A nanobody against the helical face of MoaC

The surface covered by this nanobody lay on bacterial cyclic pyranopterin monophosphate synthase, MoaC. It was mostly helical, with a loop and parts of strands alongside, and it mixed charged, polar and nonpolar side chains. Every structure and binding outcome described here came from computation rather than experiment.

Target sequence: MVDVAAKPVQYRRATASGRLKCRPATTRALLEEALPKGDALAVAQIAGIQAAKRTSELVPLCHPLPLEHVEVSFEVKRGHIAISCTVCAHARTGVEMEALAGVCGAALALYDMCKAVDRTMVIESVRVEEKIKV

Starting nanobody: QVQLQESGGGLVQAGGSLRLSCAASGNIVSRYAMGWYRQAPGKEREFVAAILRNGKTYYADSVKGRFTISRDNAKNTVYLQMNSLKPEDTAVYYCASITRPYWGQGTQVTVSS

The predicted pose of the binder on its target:
Amino acid sequence: MVDVAAKPVQYRRATASGRLKCRPATTRALLEEALPKGDALAVAQIAGIQAAKRTSELVPLCHPLPLEHVEVSFEVKRGHIAISCTVCAHARTGVEMEALAGVCGAALALYDMCKAVDRTMVIESVRVEEKIKV
Amino acid sequence: QVQLQESGGGLVQAGGSLRLSCAASGNIVSRYAMGWYRQAPGKEREFVAAILRNGKTYYADSVKGRFTISRDNAKNTVYLQMNSLKPEDTAVYYCASITRPYWGQGTQVTVSS
């Protein structure tokens, strides 16, 4: 855990991305809402938002932060689902871990929602795309 | 053309209640998970509540226990019952479909102390 007590509160924004690699038939079933559990993208969006807000529960040395904005979005492609999470806060530390947690939470929820029809899926390419401090 | 229309906003004293409605054109309410978002002046839009097609609901921590999302598929309408309102709840409230982001025009809720 980094000591941030002396750092100023600043506007912080981070964007992370990742993808869920899957069969084309899986993305088709998702778009047609033919999955047994339904509403896969909605569940994943909510899971990502919740994960970002609860990052300190997942990563014990991260400081709890009052997040001001969490956006989770998806692009459904042939053979994968691209996941993006953008987080904003005024904080003494960056929010890249919260953005990464958002991507991972969304990916886990998508995996769970699709696993009945696809056992081949891979969560991959999880990375920080952008960090901004103003 | 897809249309979502929010109503029921207004001025209310802290501790009071409001019920927001979101009337949709087409089958949007029955086809998609639906949600409410809000945007206070100078802030980013934030998630408030969602209702899935199977009826399961989710809430932001700041409103849990005070707000209730519901829907009536026959009327193609989503509701947000807001109880125990606080000045911090002051915002423009937007109805949206979650997976396909159709948005309404918003309705102002102002909570005075």

Residues are numbered sequentially along each chain, without an antibody scheme. In the starting model, the binder's CDR2 met target E33, D39 and I46, and its CDR3 met target A42. Its framework reached target Q45, R54 and H69. All mutations were in the binder, and each trial was built on and compared with the working design, the best one up to that point.

Trial 1 combined N54F and Y58W in CDR2. N54 had grazed target D39, and Y58 had rested against target I46. Checked in silico, the pair looked like a downgrade. No reliable pose emerged. Added bulk may have crowded the interface, but neither mutation could be blamed individually.

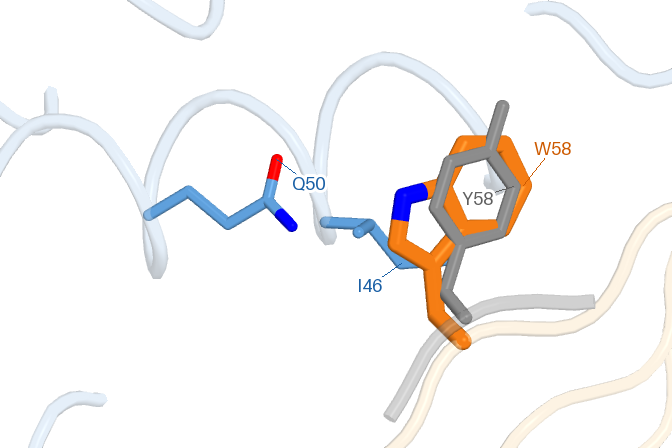
Y58W beside target I46 and Q50, with the old side chain in gray, the new one in orange and target residues in blue. Each close-up shows one of several predicted models, with close polar atoms joined by dashes; a bond that most other predictions lack is treated as absent in the text.

Trial 2 made I98Q in CDR3, where isoleucine had sat against target A42. For this binder, the mutation was predicted to hinder binding, and its pose was uncertain. Alanine offers only a methyl side chain, so a polar amide probably gained little in return for shedding its water there.

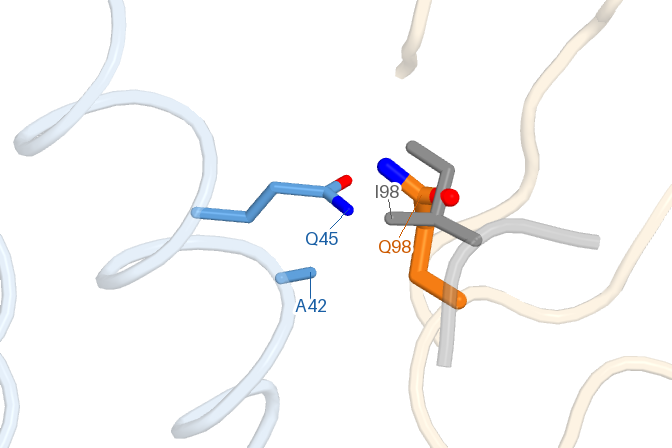
I98Q with target A42 and Q45.

Trial 3 made R53N in CDR2. The arginine had formed a salt bridge with target E33 and lain against target D39, with a backbone hydrogen bond to it. The variant's affinity was estimated to be lower than that of the working design. Its contacts could not be assigned, but a short, neutral side chain plausibly served this acidic patch less well.

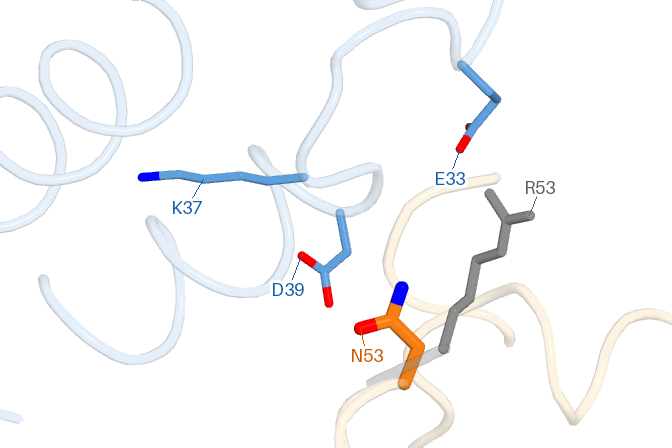
R53N near target E33, K37 and D39.

Trial 4 made Y32K in CDR1, where tyrosine had only brushed target E33. Predicted binding was probably indistinguishable from that of the working design. The lysine formed a salt bridge with E33, while binder Y37 lost its hydrogen bond to target Q45. The two effects may have cancelled, and exposed salt bridges often add little anyway. The mutation was not kept.

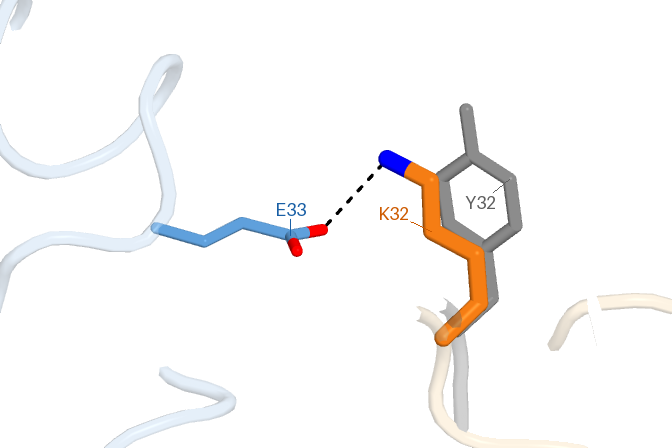
Y32K beside target E33.

Trial 5 made A33K in CDR1, replacing an alanine in light contact with target D39 and A42. Relative to the working design, the mutation was predicted to strongly disfavor complex formation. There was no dependable pose. Despite the nearby aspartate, the likeliest reading was that lysine did not fit where a methyl group had.

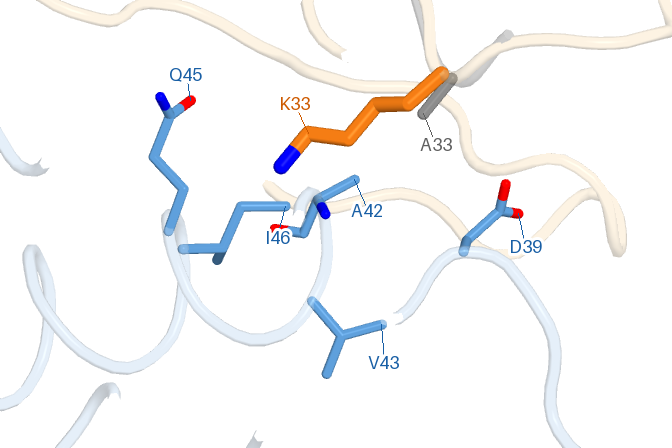
A33K laid onto the earlier design's pose, with target D39, A42, V43, Q45 and I46.

Trial 6 paired Y32L in CDR1 with L52F in CDR2. Y32 had skimmed target E33, and L52 had leaned on target D39. On this prediction, the pair would make binding weaker. The variant could not be placed with confidence. A rigid ring may have fitted poorly at position 52, although the two effects were not separated.

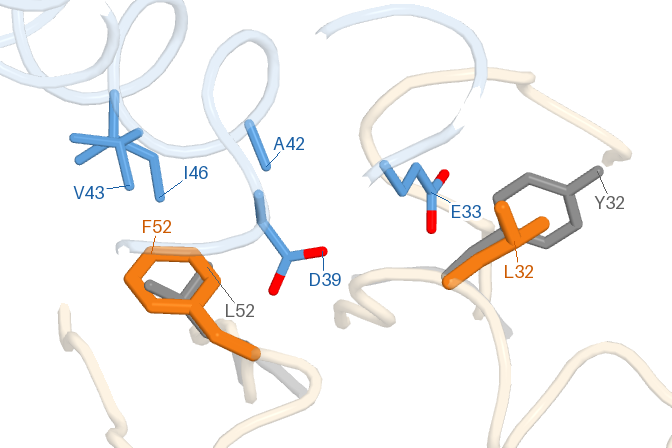
L52F and Y32L with target E33, D39, A42, V43 and I46.

Trial 7 made Y58F, removing the hydroxyl from the ring that lay against target I46. In the computed comparison, it looked like an upgrade. Phenylalanine retained the I46 contact, suggesting that the ring was the useful part and that the hydroxyl carried a cost beside a nonpolar side chain. Y58F entered the working design.

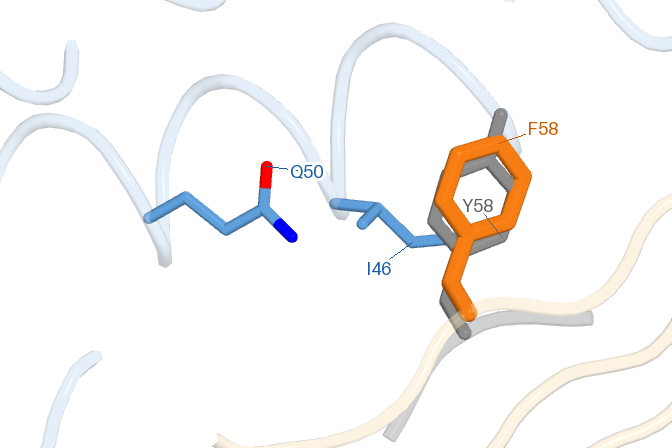
Y58F beside target I46 and Q50.

Trial 8 combined F58W with R100Y in CDR3. F58 had covered target I46, and R100 had just reached target L31 and E33. For this binder, the pair was expected to hinder binding. W58 still met I46 and Y100 settled against L31, but binder T99 lost its contact with target L41. The new rings may have shifted CDR3, giving up more than they gained.

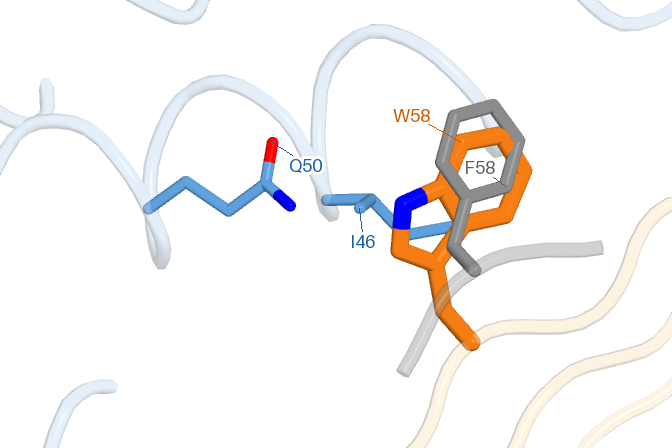
F58W with target I46 and Q50.

Trial 9 made R31K in CDR1, where arginine had marginal contact with target E33. The variant's affinity was estimated to be close to that of the working design. Lysine made no lasting target contact, so exchanging one positive residue for another at the rim probably changed little. R31 stayed.

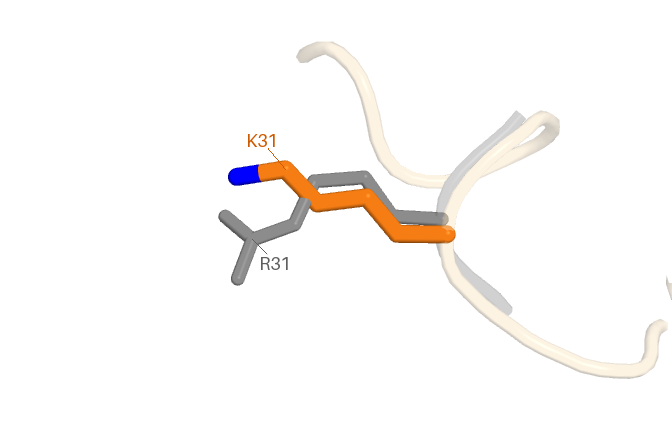
R31K, with no target residue close enough to be drawn.

Trial 10 made I98N, again replacing the isoleucine against target A42. The prediction flagged it as probably much looser than the working design, with no trustworthy pose. As with glutamine, an amide seemed a poor substitute for hydrocarbon here, and the shorter asparagine may also have left a gap.

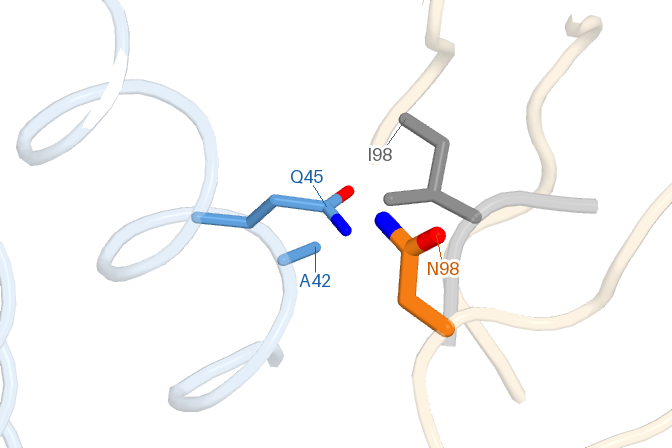
I98N near target A42 and Q45.

Trial 11 made F58E at the ring resting on target I46. Relative to the working design, it seemed in the model to strongly disfavor complex formation. No clear pose was found. Glutamate presumably removed a broad nonpolar contact and put a charge where isoleucine could not compensate for it.

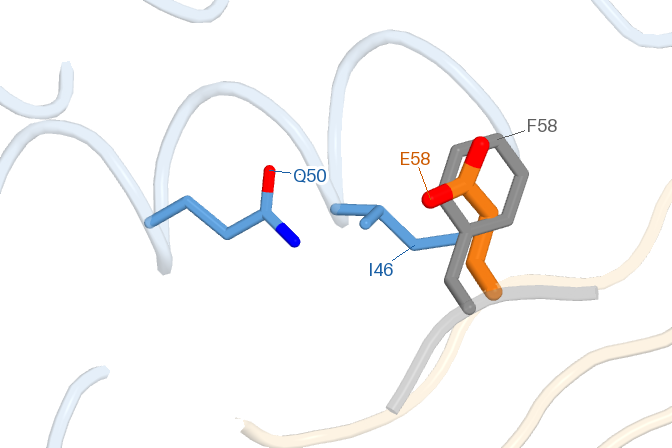
F58E beside target I46 and Q50.

Trial 12 joined I98V and T99K in CDR3. I98 had contacted target A42, and T99 had nestled against target L41 and A42. On this prediction, the pair would make binding much weaker. The new contacts were unresolved. Valine may have been too short, or lysine too long and charged for this nonpolar spot, or both.

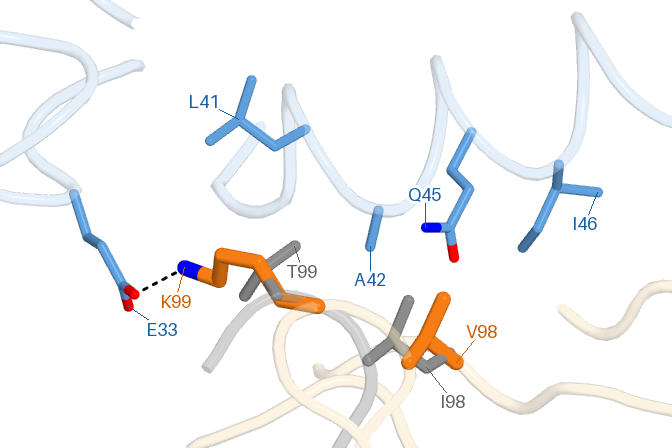
T99K and I98V with target E33, L41, A42, Q45 and I46.

Trial 13 combined R53V and F58L. In the working design, R53 had salt bridges to target E33 and D39, plus packing and a backbone hydrogen bond at D39, while F58 lay on target I46. Checked computationally, the pair looked like a large downgrade and gave no reliable pose. Losing the charge and losing the ring could each have contributed, in unknown shares.

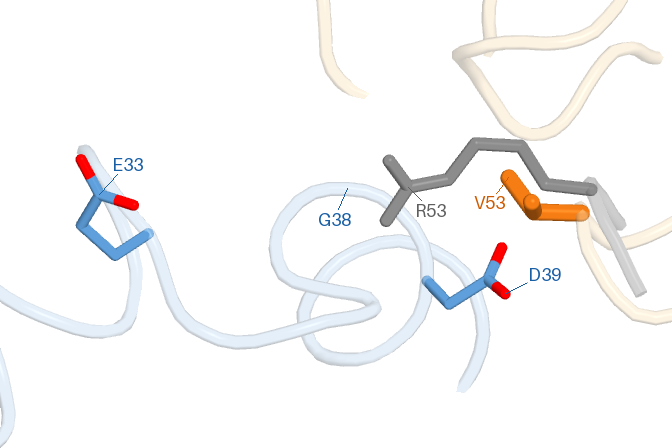
R53V near target E33, G38 and D39.

Trial 14 made L52M, where leucine had rested on target D39 and V43. For this binder, the mutation was predicted to be binding-neutral. Methionine kept the D39 contact and exchanged V43 for target A42. A flexible nonpolar chain of similar size apparently did the same job, and L52 was retained.

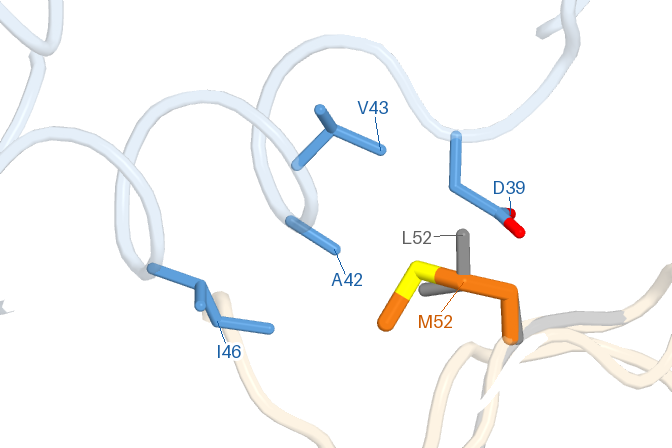
L52M with target D39, A42, V43 and I46.

Trial 15 paired R100A with P101G in CDR3. R100 had grazed target L31 and E33, and P101 had no persistent target contact. The variant's affinity was estimated to be higher than that of the working design. Neither new residue touched the target consistently, so their contacts did not explain the gain. A less bulky, more flexible loop may have settled more easily. Both mutations were carried forward, with the credit undivided.

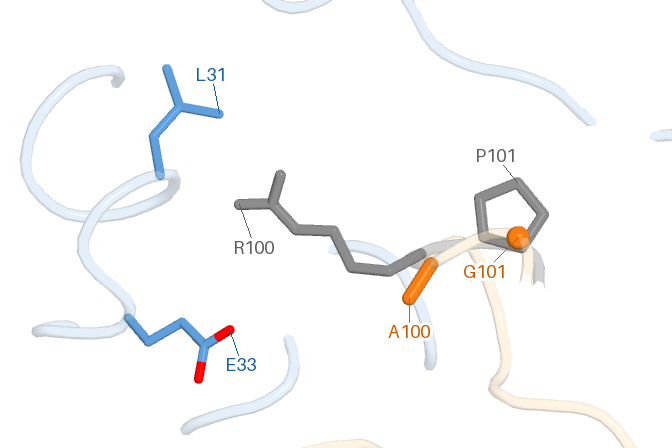
R100A and P101G with target L31 and E33.

Trial 16 made R53E. The arginine had lain against target E33 and D39, with salt bridges to both and a backbone hydrogen bond to D39. The calculation flagged the variant as probably far looser than the working design. Its pose was uncertain, but repulsion between carboxylates was a natural explanation, consistent with the milder loss for neutral asparagine.

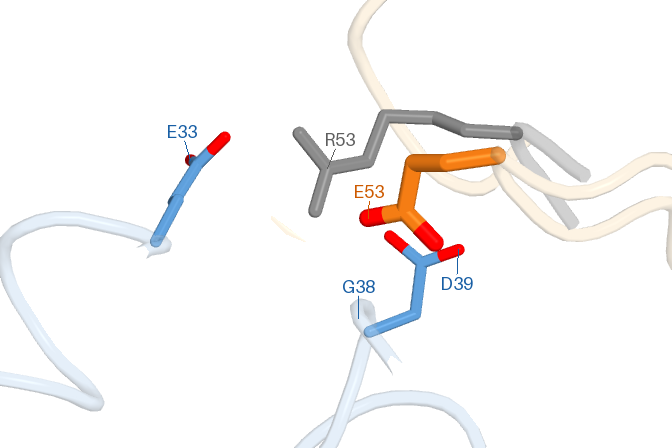
R53E laid onto the earlier design's pose, with target E33, G38 and D39.

Trial 17 made R31F at the arginine that brushed target E33. Relative to the working design, it was predicted to disfavor complex formation sharply. Phenylalanine found no stable target contact, and binder T99 lost its packing against target Q45. These changes hardly explained so large a drop. Since lysine had been tolerated, positive charge or polarity may have mattered here.

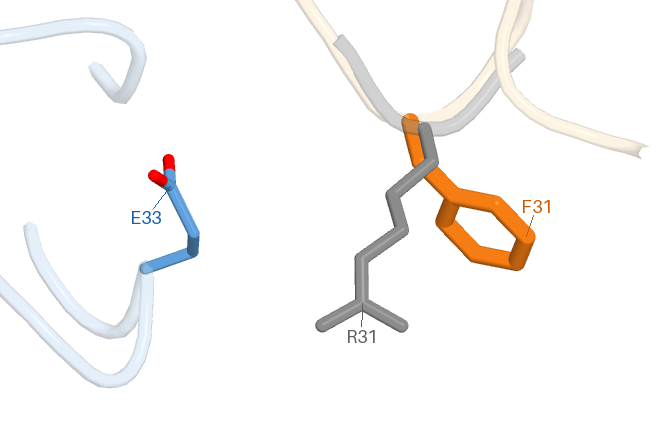
R31F with target E33.

Trial 18 made A50G in CDR2, removing a methyl group that had pressed against target I46. On this prediction, the mutation would make binding stronger. Glycine had no lasting target contact, so any benefit was probably indirect, perhaps more room for I46 to settle against the binder's aromatic rings. A50G was kept.

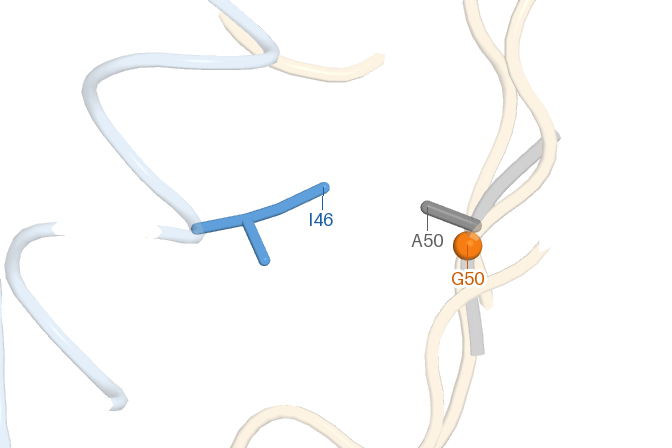
A50G beside target I46.

The best design overall carried A50G, Y58F, R100A and P101G. Its predicted binding was far better than that of the starting nanobody, although confidence in the modelled interface was only moderate.

Final nanobody: QVQLQESGGGLVQAGGSLRLSCAASGNIVSRYAMGWYRQAPGKEREFVAGILRNGKTFYADSVKGRFTISRDNAKNTVYLQMNSLKPEDTAVYYCASITAGYWGQGTQVTVSS

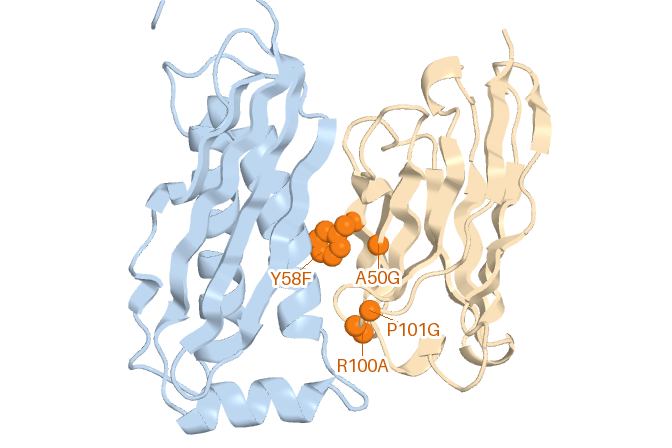
The whole final complex, with the target in pale blue, the binder in pale orange and side chains that differ from the start as orange spheres.

Taken together, the predictions favored a closely fitted nonpolar center. Binder F58 and framework F47 covered target I46, with F47 also reaching target I49. Binder I98 met target A42, and T99 lay against target L41, Q45 and F74. Phenylalanine was preferred at position 58 and isoleucine at 98, while leucine or methionine served at 52.

Around that center, the predictions favored arginine at binder position 53. In the final model it formed a salt bridge with target D39 and a hydrogen bond to the backbone of target P36, though it no longer bridged to E33. The framework contacts, never varied, joined binder Y37 to target Q45, binder E44 and R45 to target H69, and binder D61 to target R54. Binder K64 left a like charge near R54, with untested effect.

The predictions also favored small residues beside the main contacts: glycine at binder position 50, alanine over lysine at 33, and alanine with glycine, as a pair, at 100 and 101. They argued against amides at 98, acids at 53 or 58, loss of the charge at 53 and phenylalanine at 31. Added aromatic bulk at 52, 54, 58 and 100 also fared poorly, though it was only tried in paired mutations. In these models, MoaC was best served by a binder that covered its nonpolar helical face, offered a positive charge to its acidic patch and kept nearby side chains out of the way.